The target was a bacterial cupin domain-containing protein: MPHSIAADARHETGHIFAPSGHATDQELIEILASHDGMRIERIVSHGQCSPDGFWYDQDEDEWVLLLSGAAAIAFACDESLQELKPGDYLLIPAGKRHRVAWTSPQEATVWLAIFSSQPLIATKQAEK

The starting binder was a nanobody (VHH): EVQLVESGGGLVQAGGSLRLSCVASGIGANSNIAAWYRQPPGNERDWVATINYRGTLYADSVKGRFTVSRDNAKNTLYLQMNSLEPEDTATYYCWDSYRYIWGQGTLVTVSS

Folding the sequences together gives this model.
């Protein structure tokens, strides 16, 4: 017999806005899929932000999309503040120092983040 | 949920040493105890040290005296404090950068 249940991979489904049931004083972090070099995370914030003096400096590329809520990310290199609304995304290269300046204290902020130990190649170019 | 518990604080004379520990406990594949902060009596919480993939970073006031290190197998962050000064008196907190949570704090008192 050429096929069995074990040979047919099962698909997985979920809903990024599914209620977590958590009213939390910490971020919810859920790994949705992963392999040794990459992971996909659902992150839910409720007003959390980086404390003064803390900067992320990570050895993975991070592609992150804000799906609902509101937030801002600050970058150390030029002190710029990137405000994010639903639908906004950014690619933070490994080694680029950043911090979460704020997340909305009034609503859940839902993020989809992809972390990769191998470089992610941006296909969108900024043009002047 | 993940909880952070600091330990190792106490009373020490100026010039002395202490080693602080911060242990993450609970269910959490995504915890990252990344930093030490301190809150002097009556003051704001100040950054002390960060550990990341490049290594370690320190506030100017503690460089050369404090060393942060981490044991990932034990989910434990350490702060070795040498040549302590009365101005190092504070409650010391660890902070987790994935969960955005603080430990309960451990008091360090440095007498002159």
């Amino acid at each position: 017999m050429p096929h069995s249940i074990a040979a047919d991979a099962r698909h997985e489904t979920g809903h990024i806005f599914a209620p977590s049931g958590h009213a939390t004083d910490q971020e919810l972090i859920e790994i949705l899929a992963s392999h040794d070099g990459m992971r996909i995370e659902r992150i839910v914030s409720h007003g959390q932000c980086s404390p003064d003096g803390f900067w992320y400096d990570q050895d993975e590329d991070e592609w992150v999309l804000l799906l609902s809520g509101a937030a801002a990310i600050a970058f150390a290199c030029d002190e710029s503040l990137q405000e994010l609304k639903p639908g906004d995304y950014l690619l933070i290269p490994a080694g680029k120092r950043h911090r979460v300046a704020w997340t909305s204290p009034q609503e859940a902020t839902v993020w989809l983040a992809i972390f990769s130990s191998q470089p992610l190649i941006a296909t969108k170019q900024a043009e002047k | 949920e993940v909880q952070l518990v600091e330990s190792g604080g106490g009373l020490v004379q100026a010039g002395g040493s202490l080693r602080l520990s911060c242990v993450a406990s609970g269910i959490g594949a995504n915890s990252n105890i990344a930093a030490w902060y301190r809150q002097p009596p009556g003051n704001e919480r100040d950054w002390v040290a960060t550990i990341n993939y490049r290594g370690t970073l320190y506030a100017d006031s503690v460089k050369g005296r404090f060393t942060v290190s981490r044991d990932n197998a034990k989910n434990t962050l350490y702060l070795q404090m040498n040549s302590l000064e009365p101005e190092d008196t504070a409650t010391y907190y660890c902070w987790d950068s994935y969960r955005y949570i603080w430990g309960q704090g451990t008091l360090v008192t440095v007498s002159s």

The site spanned target loops and neighbouring strands. Binder Ala34, Tyr37, Trp47, Thr50, Trp95 and Trp102 gathered around the target loop from Pro51 to Phe54. The binder's CDR3 loop also reached target Gln26, Glu27, Ile29 and Tyr56, while CDR2 faced target Asp57 to Asp59. Residues are numbered sequentially along each chain, without an antibody scheme.

All structures here were computed, so every effect on binding is a prediction rather than a measurement. Each step was compared with the working design, the best up to that point.

## Step 1: S97A

S97A in CDR3 ranked worse than the starting design. Alanine kept serine's packing against target Phe54 and Tyr56 and its backbone hydrogen bond to Tyr56, so the contacts did not explain the loss.

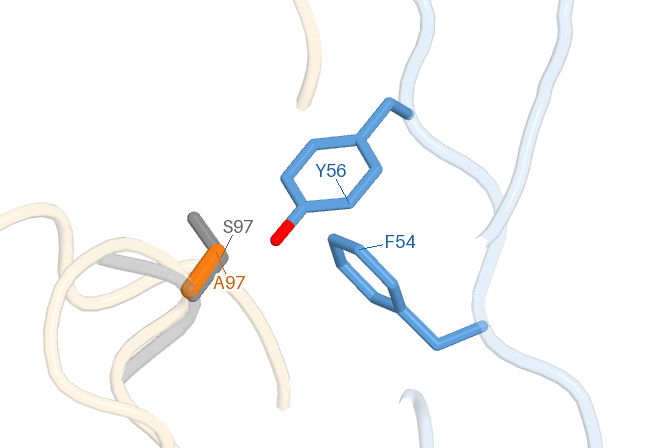
S97A is shown with the old side chain in gray, the new one in orange, and target Phe54 and Tyr56 in blue. Throughout, dashed lines are the polar contacts of just the one model drawn; the discussion ignores those that don't recur across predictions.

## Step 2: Y100F

With Y100F in CDR3, the modelled interface deteriorated. Both rings lay against target Glu27, Gln48, Cys49, Tyr56 and Val100, but only tyrosine hydrogen-bonded to Tyr56. Removing its hydroxyl probably accounted for the cost.

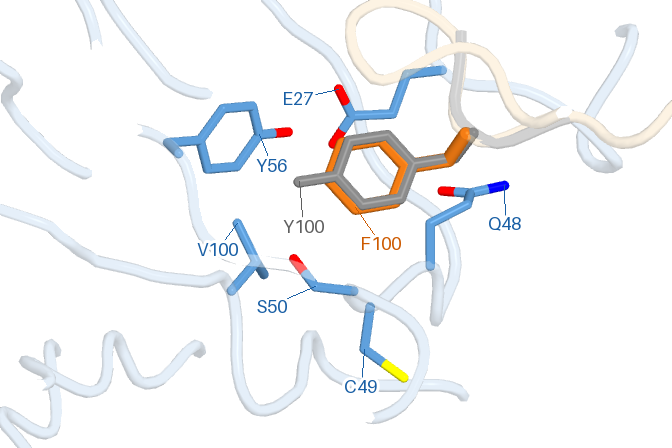
Y100F is shown among target Glu27, Gln48, Cys49, Tyr56 and Val100.

## Step 3: I101Q

I101Q in CDR3 came out far behind. Isoleucine had rested against target Gln26, whereas the glutamine variant could not be placed reliably on the target. A branched, nonpolar side chain may have helped seat the loop.

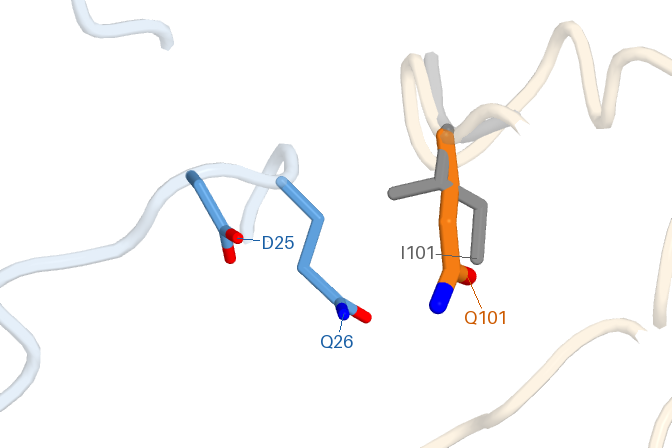
I101Q is overlaid on the earlier pose beside target Asp25 and Gln26.

## Step 4: I101S

I101S was predicted to weaken binding greatly. Small, polar serine replaced the isoleucine touching target Gln26, and again no dependable pose emerged. Since polar residues of different lengths fared alike, lost hydrophobic bulk was a plausible cause.

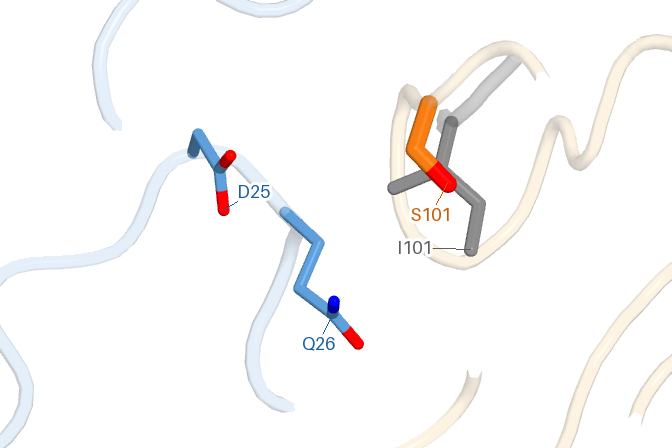
I101S is overlaid on the earlier pose beside target Asp25 and Gln26.

## Step 5: N30K and N52S

N30K in CDR1 and N52S in CDR2 together ranked worse. Asn30 had touched target Ile29 and Ile31; lysine lost Ile29 and brought its positive charge against target Arg39. Ser52 met target Asp57 more fully than asparagine had. Repulsion from Arg39 was a reasonable suspect, though neither substitution was tested alone.

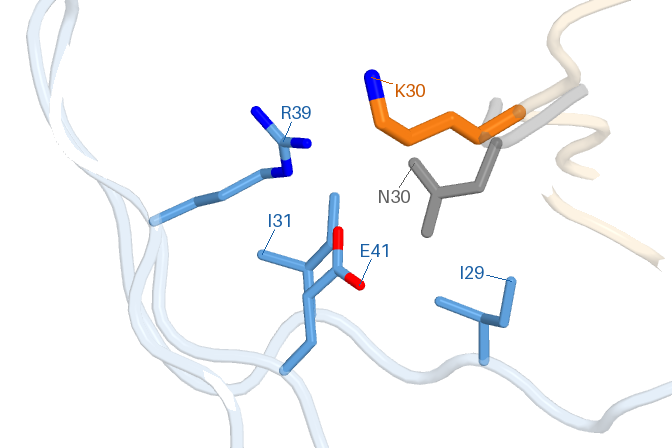
N30K is shown near target Ile29, Ile31, Arg39 and Glu41.

## Step 6: N52K and Y100F

Pairing N52K with Y100F made the modelled interface deteriorate sharply. Where Asn52 had only grazed target Asp57, lysine formed a salt bridge, but it also approached the like charge of target Arg97. Phe100 again lacked the hydrogen bond to target Tyr56, although it reached target Ser50. The loss exceeded that from Y100F alone, suggesting that lysine's repulsion outweighed its salt bridge.

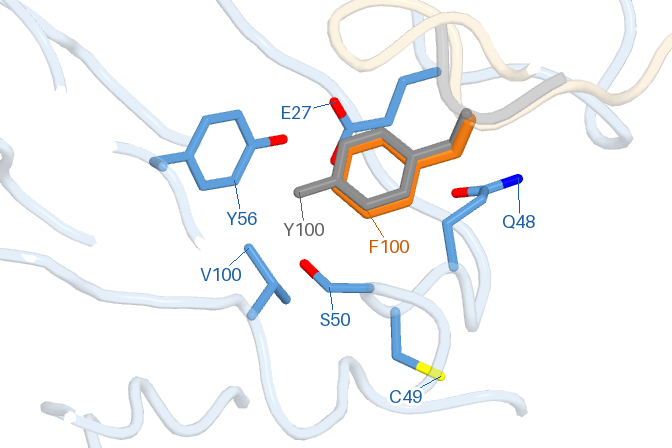
Y100F is shown with target Glu27, Gln48, Cys49, Ser50, Tyr56 and Val100.

## Step 7: R99K and I101R

The CDR3 pair R99K and I101R ranked far worse. Arg99 had shared a backbone-to-backbone hydrogen bond with target Glu27, next to Ile101 on target Gln26. The variant's placement was too uncertain to read new contacts. Losing isoleucine fitted the earlier pattern, but R99K could have contributed.

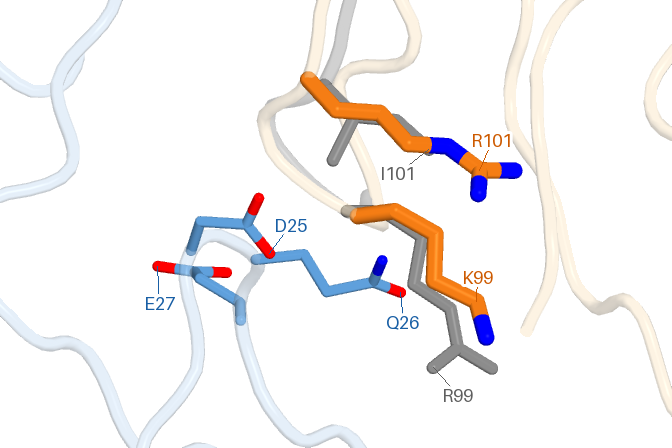
R99K and I101R are overlaid on the earlier pose near target Asp25, Gln26 and Glu27.

## Step 8: S97R

S97R came out far behind. Serine had fitted against target Phe54 and Tyr56, and arginine left the complex without a trustworthy arrangement. Crowding was possible, although size alone could not explain why alanine had also lost ground.

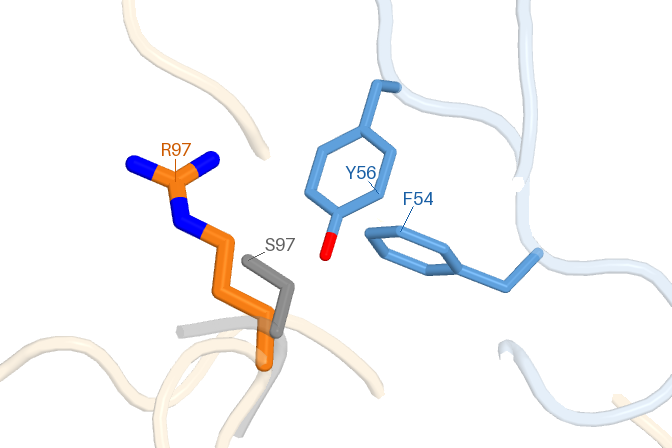
S97R is shown beside target Phe54 and Tyr56.

## Step 9: Y100Q

Y100Q was predicted to weaken binding. Glutamine hydrogen-bonded to target Glu27 and the backbone of Cys49 and Ser50, but gave up tyrosine's contacts with target Tyr56 and Val100. Elsewhere, binder Tyr37 lost its hydrogen bond to target Pro51, and binder Glu1 neared the like-charged target Asp25. The new polar bonds apparently did not make up for the ring.

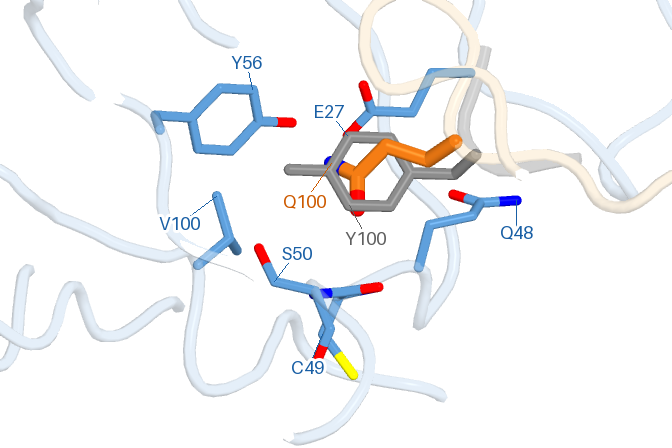
Y100Q is shown among target Glu27, Cys49, Ser50, Tyr56 and Val100.

## Step 10: Y100D

Y100D ranked far worse, leaving the starting sequence as the working design. No reliable pose was obtained. Aspartate was probably too short to reproduce tyrosine's packing, and its negative charge would have been ill suited to target Glu27.

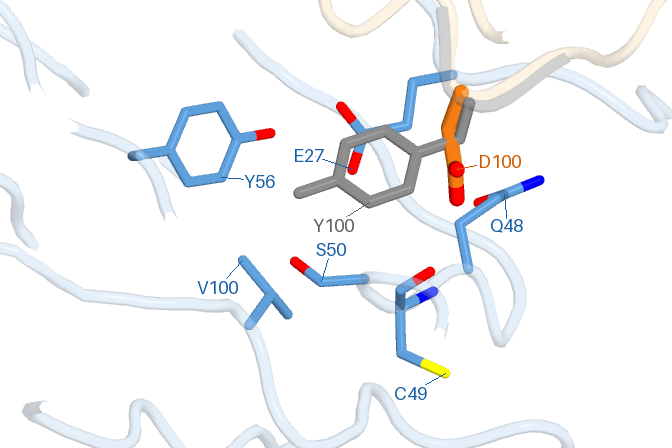
Y100D is overlaid on the earlier pose among target Glu27, Gln48, Cys49 and Tyr56.

## Step 11: L57E and Y100F

With L57E in CDR2 and Y100F, the modelled interface improved, and both entered the working design. Leu57 had made no consistent target contact, whereas glutamate formed a salt bridge with target Arg97. Phe100 kept the ring packing without the hydrogen bond. Because Y100F alone had ranked worse, the gain pointed to Glu57, probably through that charge pairing.

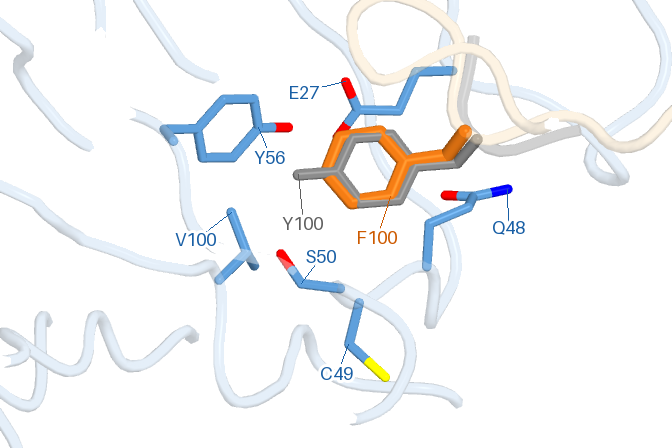
Y100F is shown against target Glu27, Gln48, Cys49, Tyr56 and Val100.

## Step 12: R54G and E57I

R54G and E57I, both in CDR2, came out behind the new working design. They removed the salt bridges from binder Arg54 to target Asp57 and from binder Glu57 to target Arg97, leaving only glancing contacts. Binder Tyr53 also slipped off Asp57. New hydrogen bonds from binder Asn52 to the target backbone at Trp55 and Asp57 seemed insufficient compensation.

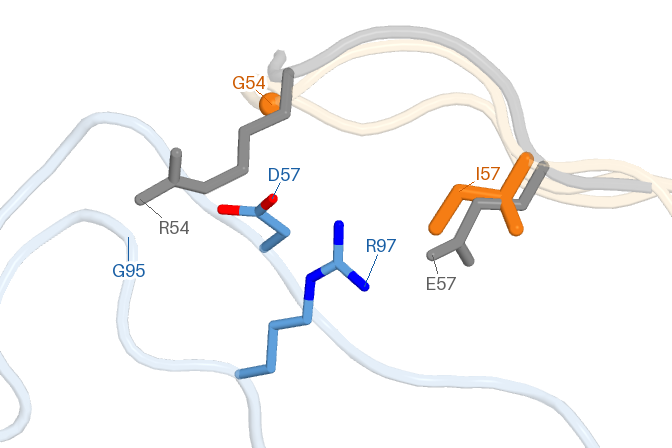
R54G and E57I are shown with target Asp57, Gly95 and Arg97.

## Step 13: Y53W and E57R

Y53W and E57R in CDR2 were predicted to weaken binding greatly. Tryptophan kept tyrosine's contacts with target Gln58 and Asp59, and traded packing on target Asp57 for a hydrogen bond to its backbone. Binder Arg57 put a positive charge beside target Arg97 in place of the salt bridge. That reversal was the likelier cause, though it was not isolated.

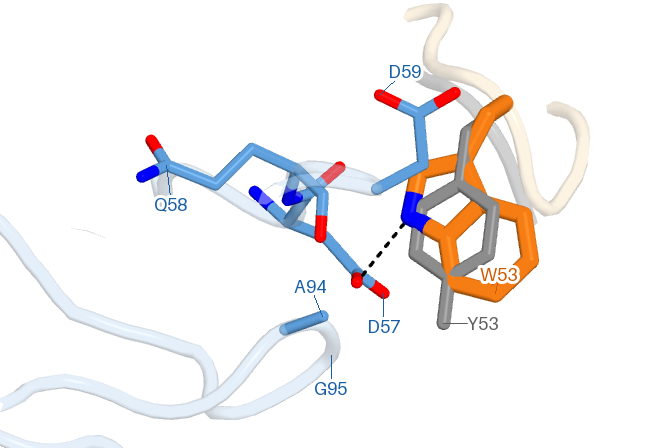
Y53W is shown beside target Asp57, Gln58 and Asp59.

## Step 14: Y98R

Y98R in CDR3 ranked better and was carried forward. In the working design, Tyr98 had touched target Ile29 and Glu41 and hydrogen-bonded to the latter. Arginine kept the Ile29 contact and formed a salt bridge with Glu41, while binder Asn30 regained its packing on Ile29. These gains apparently outweighed the nearby positive charge of target Arg39.

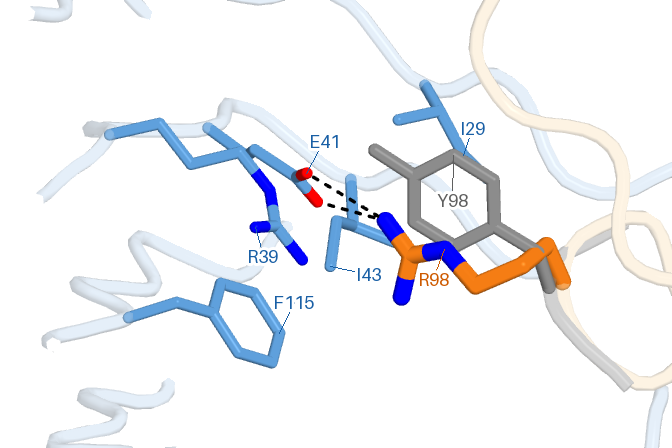
Y98R is shown with target Ile29, Arg39 and Glu41.

## Step 15: R98P

R98P made the modelled interface deteriorate sharply. Proline lost the salt bridge to target Glu41 and only brushed target Glu27 and Ile29, while binder Asn30 also left Ile29. Proline's rigid backbone may have distorted CDR3 as well, despite a new contact between binder Phe100 and target Ser50.

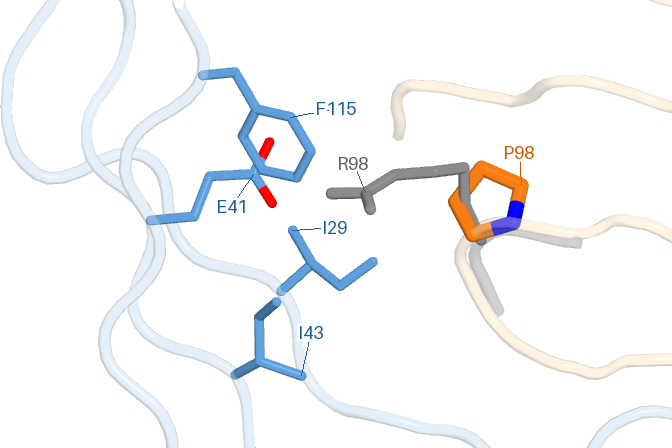
R98P is shown near target Ile29, Glu41, Ile43 and Phe115.

## Step 16: Y53G and F100L

Y53G with F100L ranked about level and was not adopted. Glycine largely gave up Tyr53's contact with target Asp59. Leucine retained target Glu27, Gln48 and Cys49 but lost Val100, and binder Arg54 gained packing on target Gly95. Neither ring appeared essential here, although opposing effects could have cancelled.

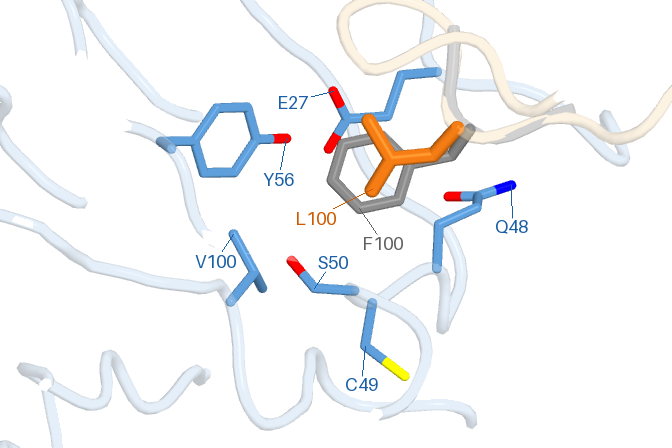
F100L is shown among target Glu27, Gln48, Cys49 and Val100.

## Step 17: S97E and F100W

S97E and F100W came out far behind. Ser97 had lain against target Phe54 and Tyr56, and Phe100 against target Glu27, Gln48, Cys49 and Val100. With both enlarged, the binder could not be positioned with confidence. Either might have crowded the site, and their effects could not be separated.

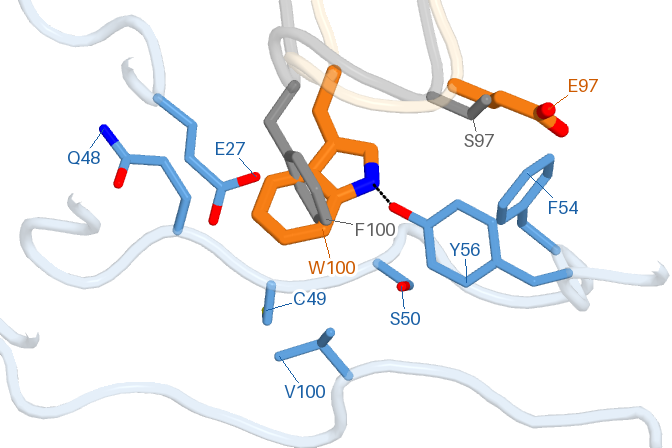
S97E and F100W are shown with target Glu27, Gln48, Cys49, Phe54, Tyr56 and Val100.

## The resulting design

The best design was that of step 14, carrying L57E, Y98R and Y100F. It ranked far better than the start, and its interface was predicted with confidence.

Its sequence was: EVQLVESGGGLVQAGGSLRLSCVASGIGANSNIAAWYRQPPGNERDWVATINYRGTEYADSVKGRFTVSRDNAKNTLYLQMNSLEPEDTATYYCWDSRRFIWGQGTLVTVSS

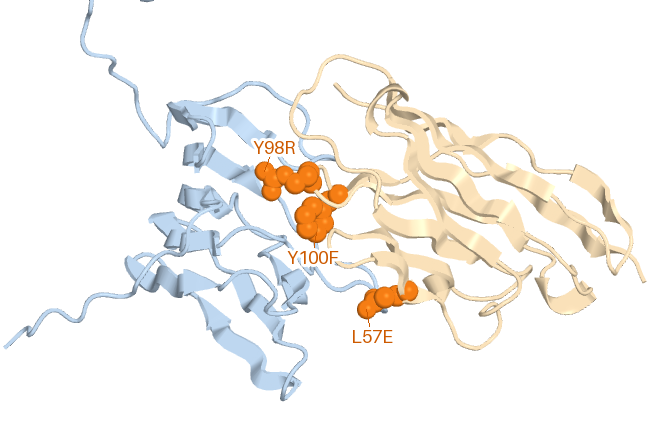
The final complex is shown with the target in pale blue, the binder in pale orange, and the L57E, Y98R and Y100F side chains as orange spheres.

## What this target wants from a binder

The predictions favored complementary charges around a largely aromatic core. In that core, which was never varied, binder Tyr37, Trp47, Trp95 and Trp102 held the target's Pro51 to Phe54 loop, with Tyr37 bonding to its backbone. The gains came with an acidic residue at binder position 57, facing target Arg97, and arginine at 98, lying on target Ile29 and reaching Glu41. Binder Arg54 paired with target Asp57, though its separate value was untested.

Elsewhere in CDR3, the predictions favored serine at 97, isoleucine at 101 and an aromatic or hydrophobic side chain at 100. Tyrosine beat phenylalanine there in the only direct comparison, so restoring it would be worth testing.

They disfavored polar replacements at binder position 101, glutamine or aspartate at 100, proline at 98 and every replacement tried at 97. Variants with positive charge at 30, 52 or 57, near target Arg39 or Arg97, also fell behind, always alongside another substitution. A salt bridge beside a like charge accompanied a predicted gain at 98 and a loss at 52, so each added charge needed judging against all its neighbours.